Client: The target is large ribosomal subunit protein uL23 from a Planctomycetota bacterium.

Target sequence: MDPYQIVKRPLHTEKSVADRDQRHTYHFEVAPDASKEDIKKAIEKIFEVRVADVRTMSRHGKPRRSRMKLVHTSGWKKALVTLAEGDNIDLGY

Starting nanobody, numbered sequentially along the chain: QVQLVESGGGLVQAGASLRLSCAASGSTSGLIVLVAGWYRQAPGKQRELVAAIGRRYDTTNYADSVKGRFTISRDRAKNMVYLQMNSLKPEDTAVYYCNFYILGSMEFYDSWGQGTQVTVSS

Consultant: All the structures and binding effects here are predictions, not measurements.

Client: The first variant mutates the nanobody with G54D in CDR2 and L103N in CDR3. G54 only grazes target E48, while L103 rests on target P10 and L91. How does it fare?

Consultant: It scores below the starting design, which remains the current lead, and no reliable pose emerges. Aspartate may repel E48, and asparagine may be too polar for P10 and L91; either could be responsible.

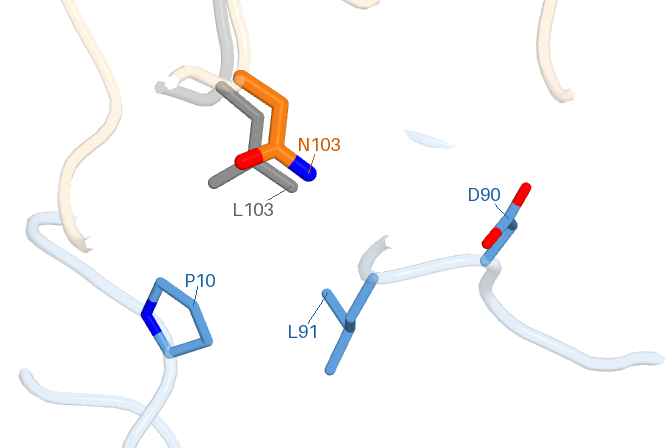
L103N laid onto the starting pose near P10, D90 and L91, with the old side chain gray, the new one orange and target residues blue. These views use one predicted model apiece and draw its polar contacts as dashes; the text follows the consensus of the predictions, so the two can differ.

Client: What about Y57F in CDR2? Y57 lies against target E48 and hydrogen-bonds to it through its backbone.

Consultant: The variant scores about level with the current lead and is not kept. F57 makes the same contacts, so the hydroxyl seems dispensable. Next door, binder R56 moves a hydrogen bond from the backbone of target N88 to that of E48.

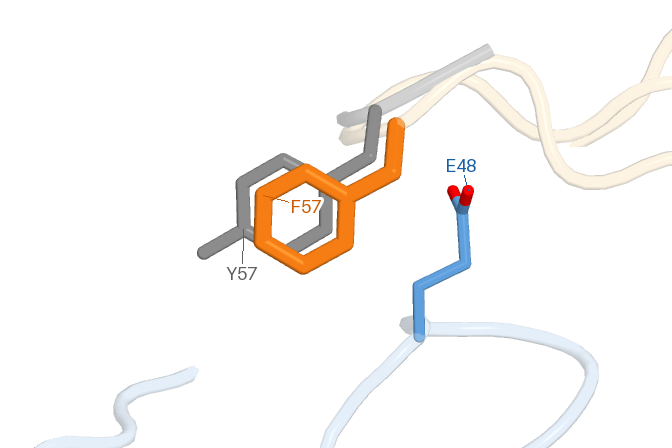
Y57F beside target E48.

Client: Now R56K with L103F. R56 touches target E48, bonds to it through its backbone, and hydrogen-bonds to target N88's backbone. L103 sits on target P10 and L91.

Consultant: This pair scores far above the start and becomes the current lead. K56 holds E48 but lets go of N88, while F103 keeps P10 and L91 and reaches target Y93. Binder I32 and F108 also pick up L91, and binder V35 picks up target I46. The larger ring plausibly fills a hydrophobic patch better, though the mutations' effects are not separated here.

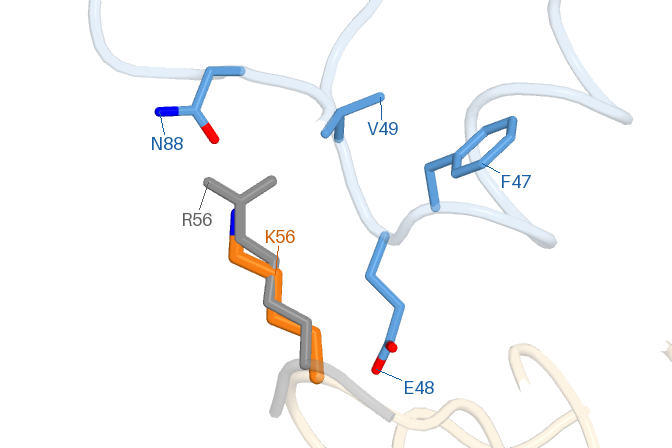
R56K near target F47, E48, V49 and N88.

Client: And L34I with E107D? L34, in CDR1, leans on target I46 and F47. E107, in CDR3, just brushes target K8 and R9.

Consultant: The result is far below the current lead, with no dependable pose. Both mutations preserve chemical character, so shape or reach may matter: isoleucine branches closer to the backbone, and aspartate is shorter than glutamate.

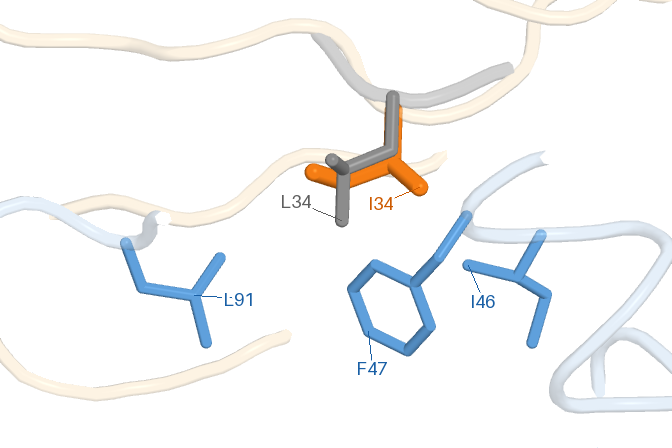
L34I laid onto the lead's pose near target I46, F47 and L91.

Client: Suppose we take F103Y alone. F103 covers target P10, L91 and Y93.

Consultant: That scores below the current lead. Y103 retains P10 and L91 but loses Y93. The hydroxyl probably fits poorly in this nonpolar spot.

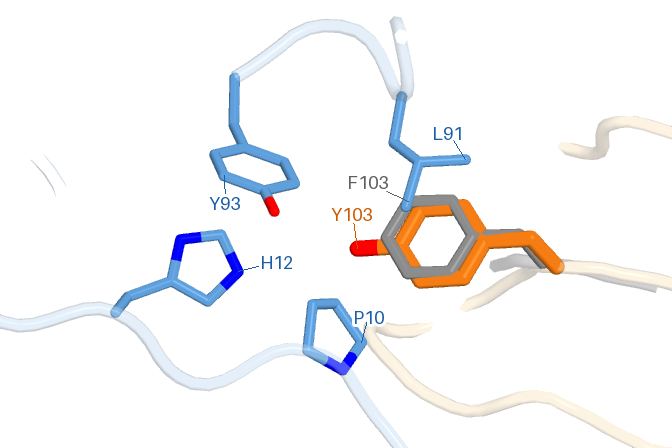
F103Y among target P10, H12, L91 and Y93.

Client: What does G54D do by itself, given that the glycine hardly meets target E48?

Consultant: It scores far below the current lead and cannot be placed with confidence. So this mutation is harmful even alone, perhaps because it brings a negative charge close to E48.

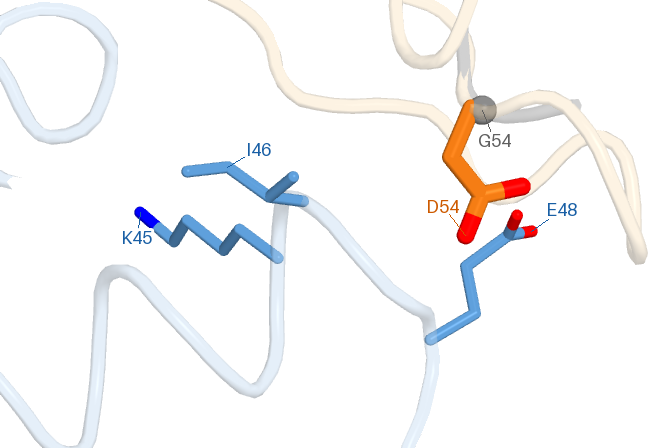
G54D laid onto the lead's pose near target K45, I46 and E48.

Client: Next are I32V in CDR1 and Y101Q in CDR3. I32 touches target L91. Y101 lies on target Y4 and I46 and hydrogen-bonds to the backbone of target V7.

Consultant: Together they score far below the current lead, leaving the pose uncertain. Both remove hydrophobic surface. Losing the ring against Y4 and I46 looks the greater sacrifice, but that is an inference.

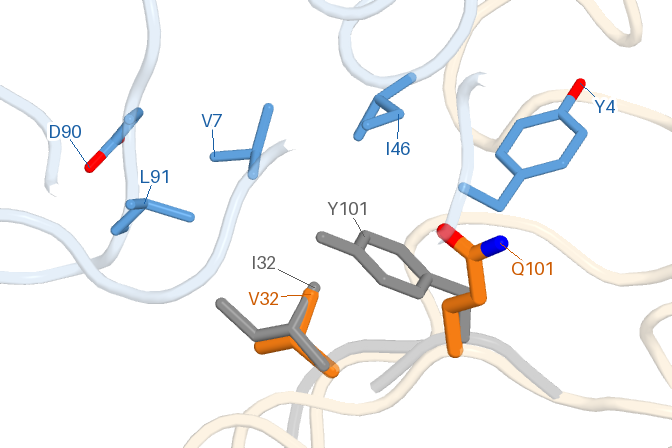
Y101Q and I32V laid onto the lead's pose near target Y4, V7, I46, D90 and L91.

Client: How about G54K with F108M? G54 skims target E48. F108, in CDR3, nestles among target V7, K8, R9, P10, F28, F47 and L91, and shares a backbone-to-backbone hydrogen bond with K8.

Consultant: This variant scores far below the current lead and has no trustworthy pose. Methionine may not fill the ring's pocket, and lysine, although opposite in charge to E48, would also lie near target K45.

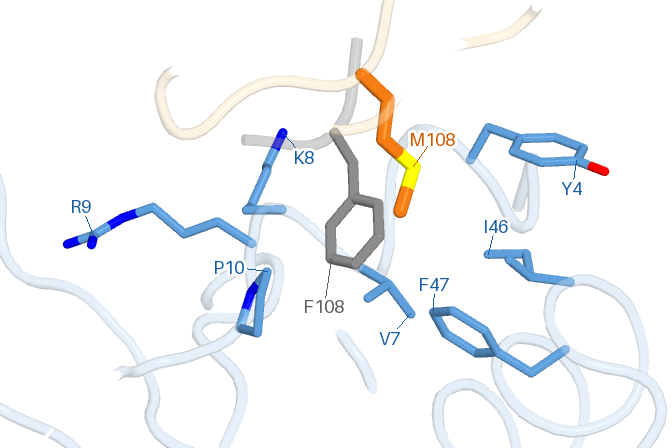
F108M with target Y4, V7, K8, R9, P10, I46 and F47.

Client: Consider M106F and F108D, both in CDR3. M106 contacts target H12 and Y93, and F108 occupies that pocket by target F28 and F47.

Consultant: They score far below the current lead, without a credible pose. Burying aspartate among nonpolar side chains is likely costly, which leaves the effect of F106 unclear.

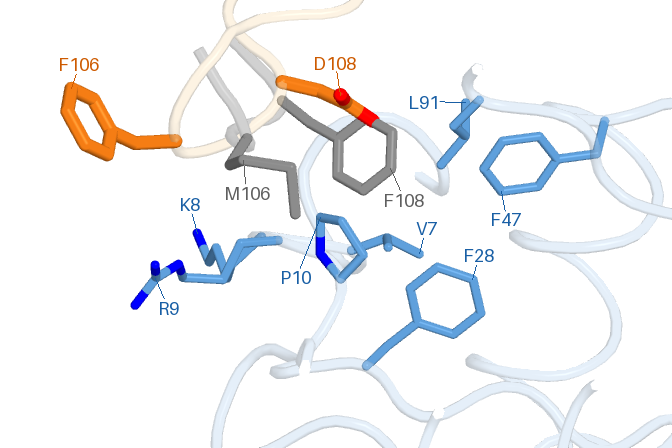
F108D and M106F laid onto the lead's pose near target V7, K8, R9, P10, F28, F47 and L91.

Client: What happens with Y101F? The tyrosine rests on target Y4 and I46, with its hydrogen bond to target V7's backbone.

Consultant: It scores above the current lead and takes its place. F101 still rests on Y4 and I46, but the hydrogen bond is gone. The ring seems to be what counts, and the bond may not repay the cost of stripping water from the hydroxyl.

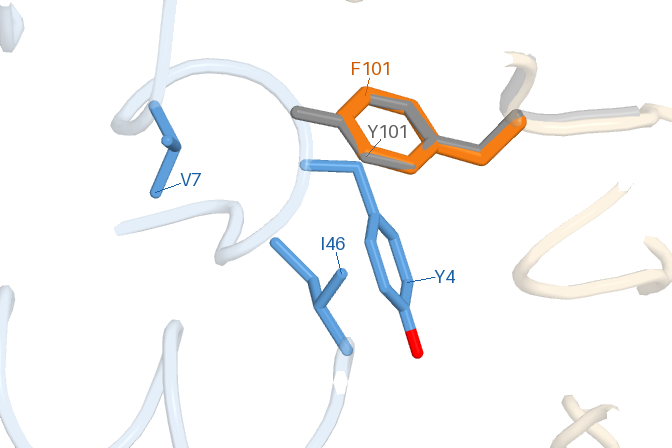
Y101F beside target Y4, V7 and I46.

Client: Now V35I with F108M. V35, in CDR1, touches target Y4 and I46, while F108 spans target V7 through P10, plus F28, F47 and L91.

Consultant: The pair scores below the current lead. I35 keeps the valine's partners. M108 holds V7, K8, F47 and the backbone bond but gives up R9, P10, F28 and L91, and binder T59 no longer packs against target E48. An underfilled pocket is the likeliest cause, although V35I may contribute.

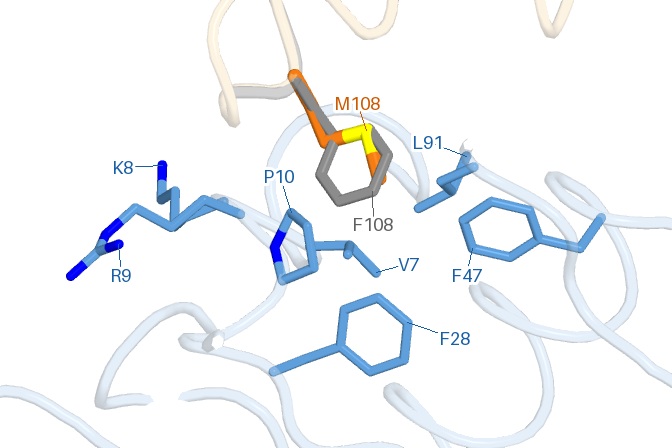
F108M among target V7, K8, R9, P10, F28, F47 and L91.

Client: And M106G, where the methionine lies against target H12 and Y93?

Consultant: Glycine scores below the current lead. It loses both contacts and comes only faintly near target R9 and P10. The methionine probably supplies useful packing, and glycine may also loosen the loop.

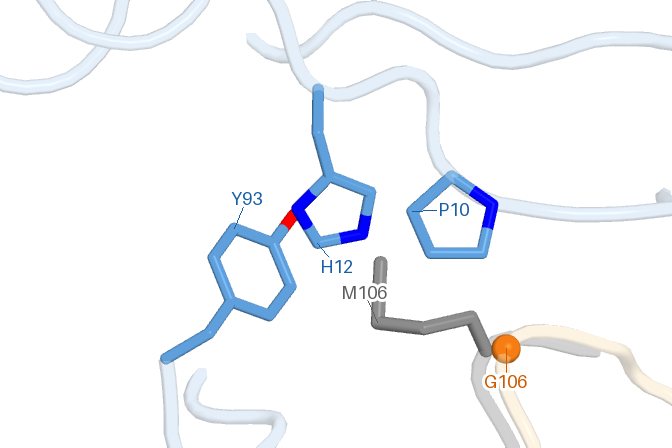
M106G near target P10, H12 and Y93.

Client: Another variant combines Y57F with D110Q. Y57 has its packing and backbone bond with target E48, and D110, in CDR3, hydrogen-bonds to target Q5.

Consultant: We have a new current lead, as this scores above the previous one. F57 preserves the E48 contacts, while Q110 trades the Q5 bond for packing against target Y4. Since Y57F alone made little difference earlier, D110Q is the likelier source, perhaps because a longer, neutral side chain lies more comfortably on that ring.

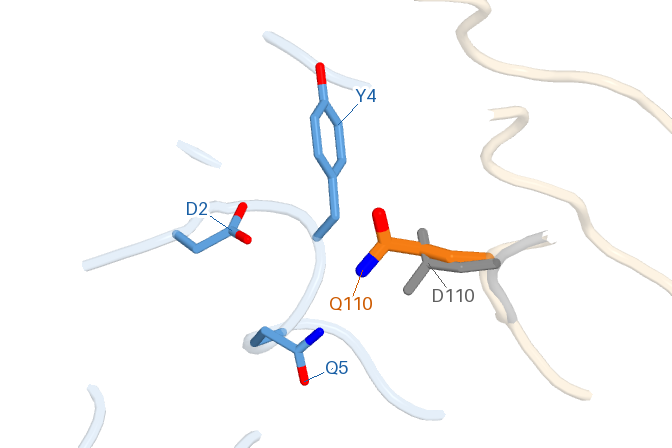
D110Q near target D2, Y4 and Q5.

Client: How does L34I do alone? L34 still leans on target I46 and F47.

Consultant: It scores on a par with the current lead, so leucine stays. I34 touches the same residues, suggesting either shape serves. That casts suspicion on E107D in the earlier pair, though the background has since changed.

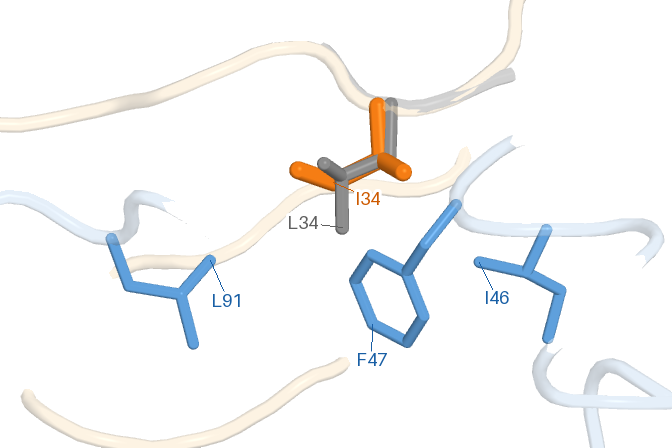
L34I beside target I46, F47 and L91.

Client: Take G54F with K56R. G54 scarcely reaches target E48. K56 lies against E48, bonds to it through its backbone, and by now also hydrogen-bonds to target N88's backbone.

Consultant: This scores above the current lead, and both mutations carry forward. F54 packs against target K45 and E48. R56 keeps the E48 contacts, adds a bond to E48's backbone, and exchanges N88 for a salt bridge with target D87. Binder R55 and T59 lose their backbone bonds to E48. The ring may gain by covering the nonpolar stems of K45 and E48, but the salt bridge could help too.

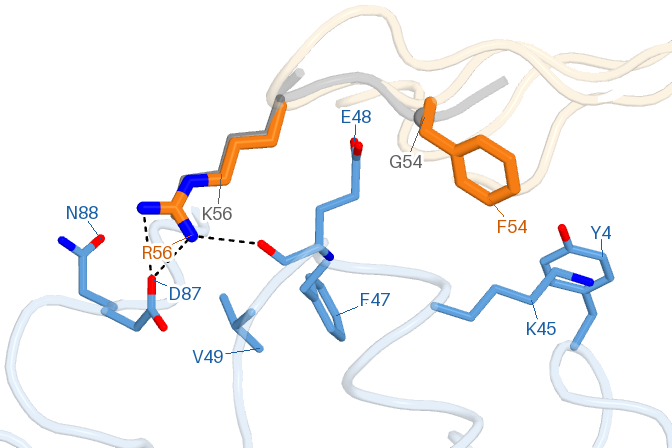
K56R and G54F near target Y4, K45, F47, E48, V49, D87 and N88.

Client: What of R56K with F57Y? Both residues touch and hydrogen-bond to target E48, and R56 forms the salt bridge to target D87.

Consultant: The variant scores about the same as the current lead, which stands. Y57 matches F57's contacts. K56 stays on E48 but swaps the salt bridge and the bond to E48's backbone for one to target N88's backbone. Either basic residue seems acceptable, which points to F54 and F103 as the main contributors when each arrived with a mutation at 56.

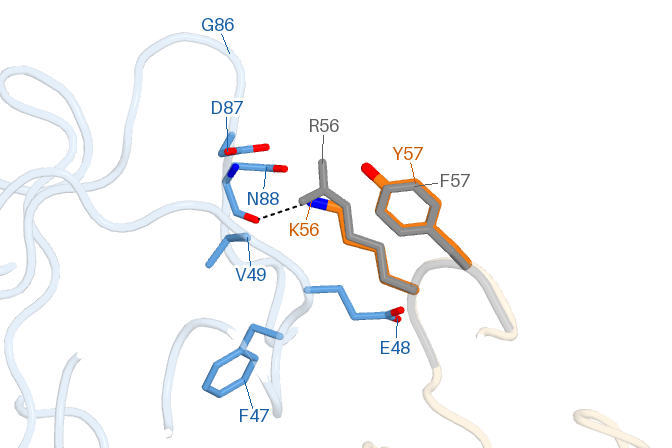
R56K and F57Y near target F47, E48, V49, G86, D87 and N88.

Client: Next, F103R with M106L. F103 sits on target P10, L91 and Y93, and M106 now touches only Y93.

Consultant: These score far below the current lead, and the pose is unresolved. A charged arginine probably suits that hydrophobic patch badly, though the leucine cannot be cleared.

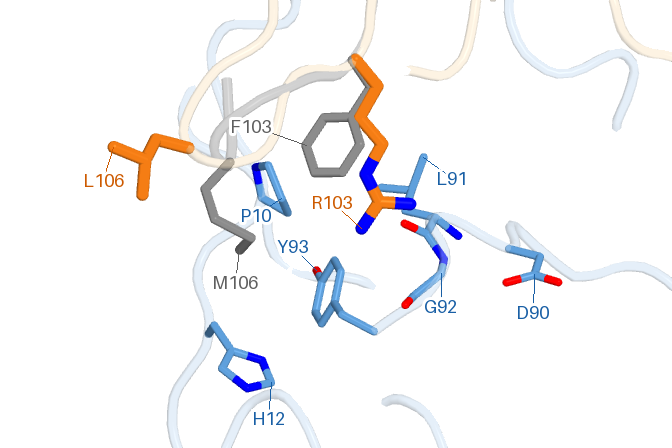
F103R and M106L laid onto the lead's pose near target P10, H12, D90, L91, G92 and Y93.

Client: What about I32V alone, with I32 resting on target L91?

Consultant: It scores roughly even with the current lead and is not adopted. V32 nearly loses touch with L91, so that contact appears minor. This makes Y101Q the stronger suspect in their earlier pairing.

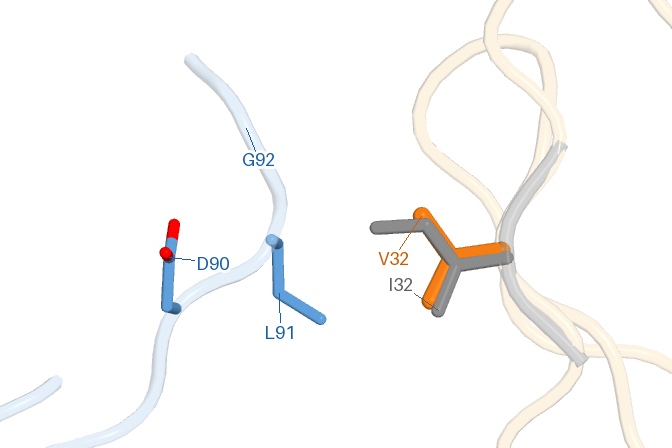
I32V near target D90, L91 and G92.

Client: And L34T with F54Y? L34 contacts target I46 and F47, and F54 lies on target K45 and E48.

Consultant: The combination scores far below the current lead, with no convincing pose. Threonine puts a smaller, polar group against a hydrophobic surface, and tyrosine's hydroxyl may be hard to accommodate. Their effects cannot be told apart.

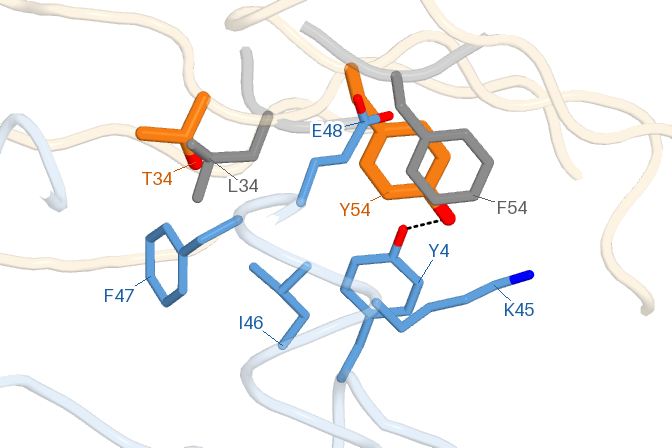
F54Y and L34T near target Y4, K45, I46, F47 and E48.

Client: Which design is best overall?

Consultant: The current lead, carrying G54F, Y57F, Y101F, L103F and D110Q, with position 56 back at arginine. It scores far above the start, and its predicted interface is confident.

Its sequence is: QVQLVESGGGLVQAGASLRLSCAASGSTSGLIVLVAGWYRQAPGKQRELVAAIFRRFDTTNYADSVKGRFTISRDRAKNMVYLQMNSLKPEDTAVYYCNFFIFGSMEFYQSWGQGTQVTVSS

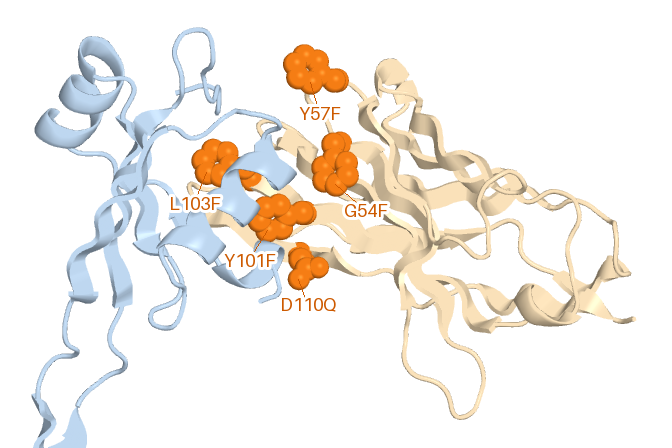
The whole final complex, with the target pale blue, the binder pale orange and side chains that differ from the start as orange spheres.

Client: So what does this target want from a binder?

Consultant: The predictions favor hydrophobic packing, especially phenylalanine rings in CDR3. Binder F108 fills the pocket between target V7 through P10, F28, F47 and L91, with a backbone bond to K8. Binder F101 covers target Y4 and I46, and binder F103 covers target P10, L91 and Y93. At 101 and 103, phenylalanine is preferred to tyrosine.

Around that core, they favor binder methionine 106 against target Y93, leucine or isoleucine at 34 against target I46 and F47, and probably glutamine 110 on target Y4. Binder E107 forms a salt bridge with target R9 in the final model and seems worth keeping. CDR2 gathers around target E48, with phenylalanine apparently best at 54, arginine or lysine at 56, either phenylalanine or tyrosine at 57, and a hydrogen bond from T59.

The predictions argue most directly against aspartate at 54, glycine at 106 and added hydroxyls on the rings at 101 and 103. On evidence from paired mutations, they also discourage replacing F108 or putting polar or charged side chains at 34, 101 or 103.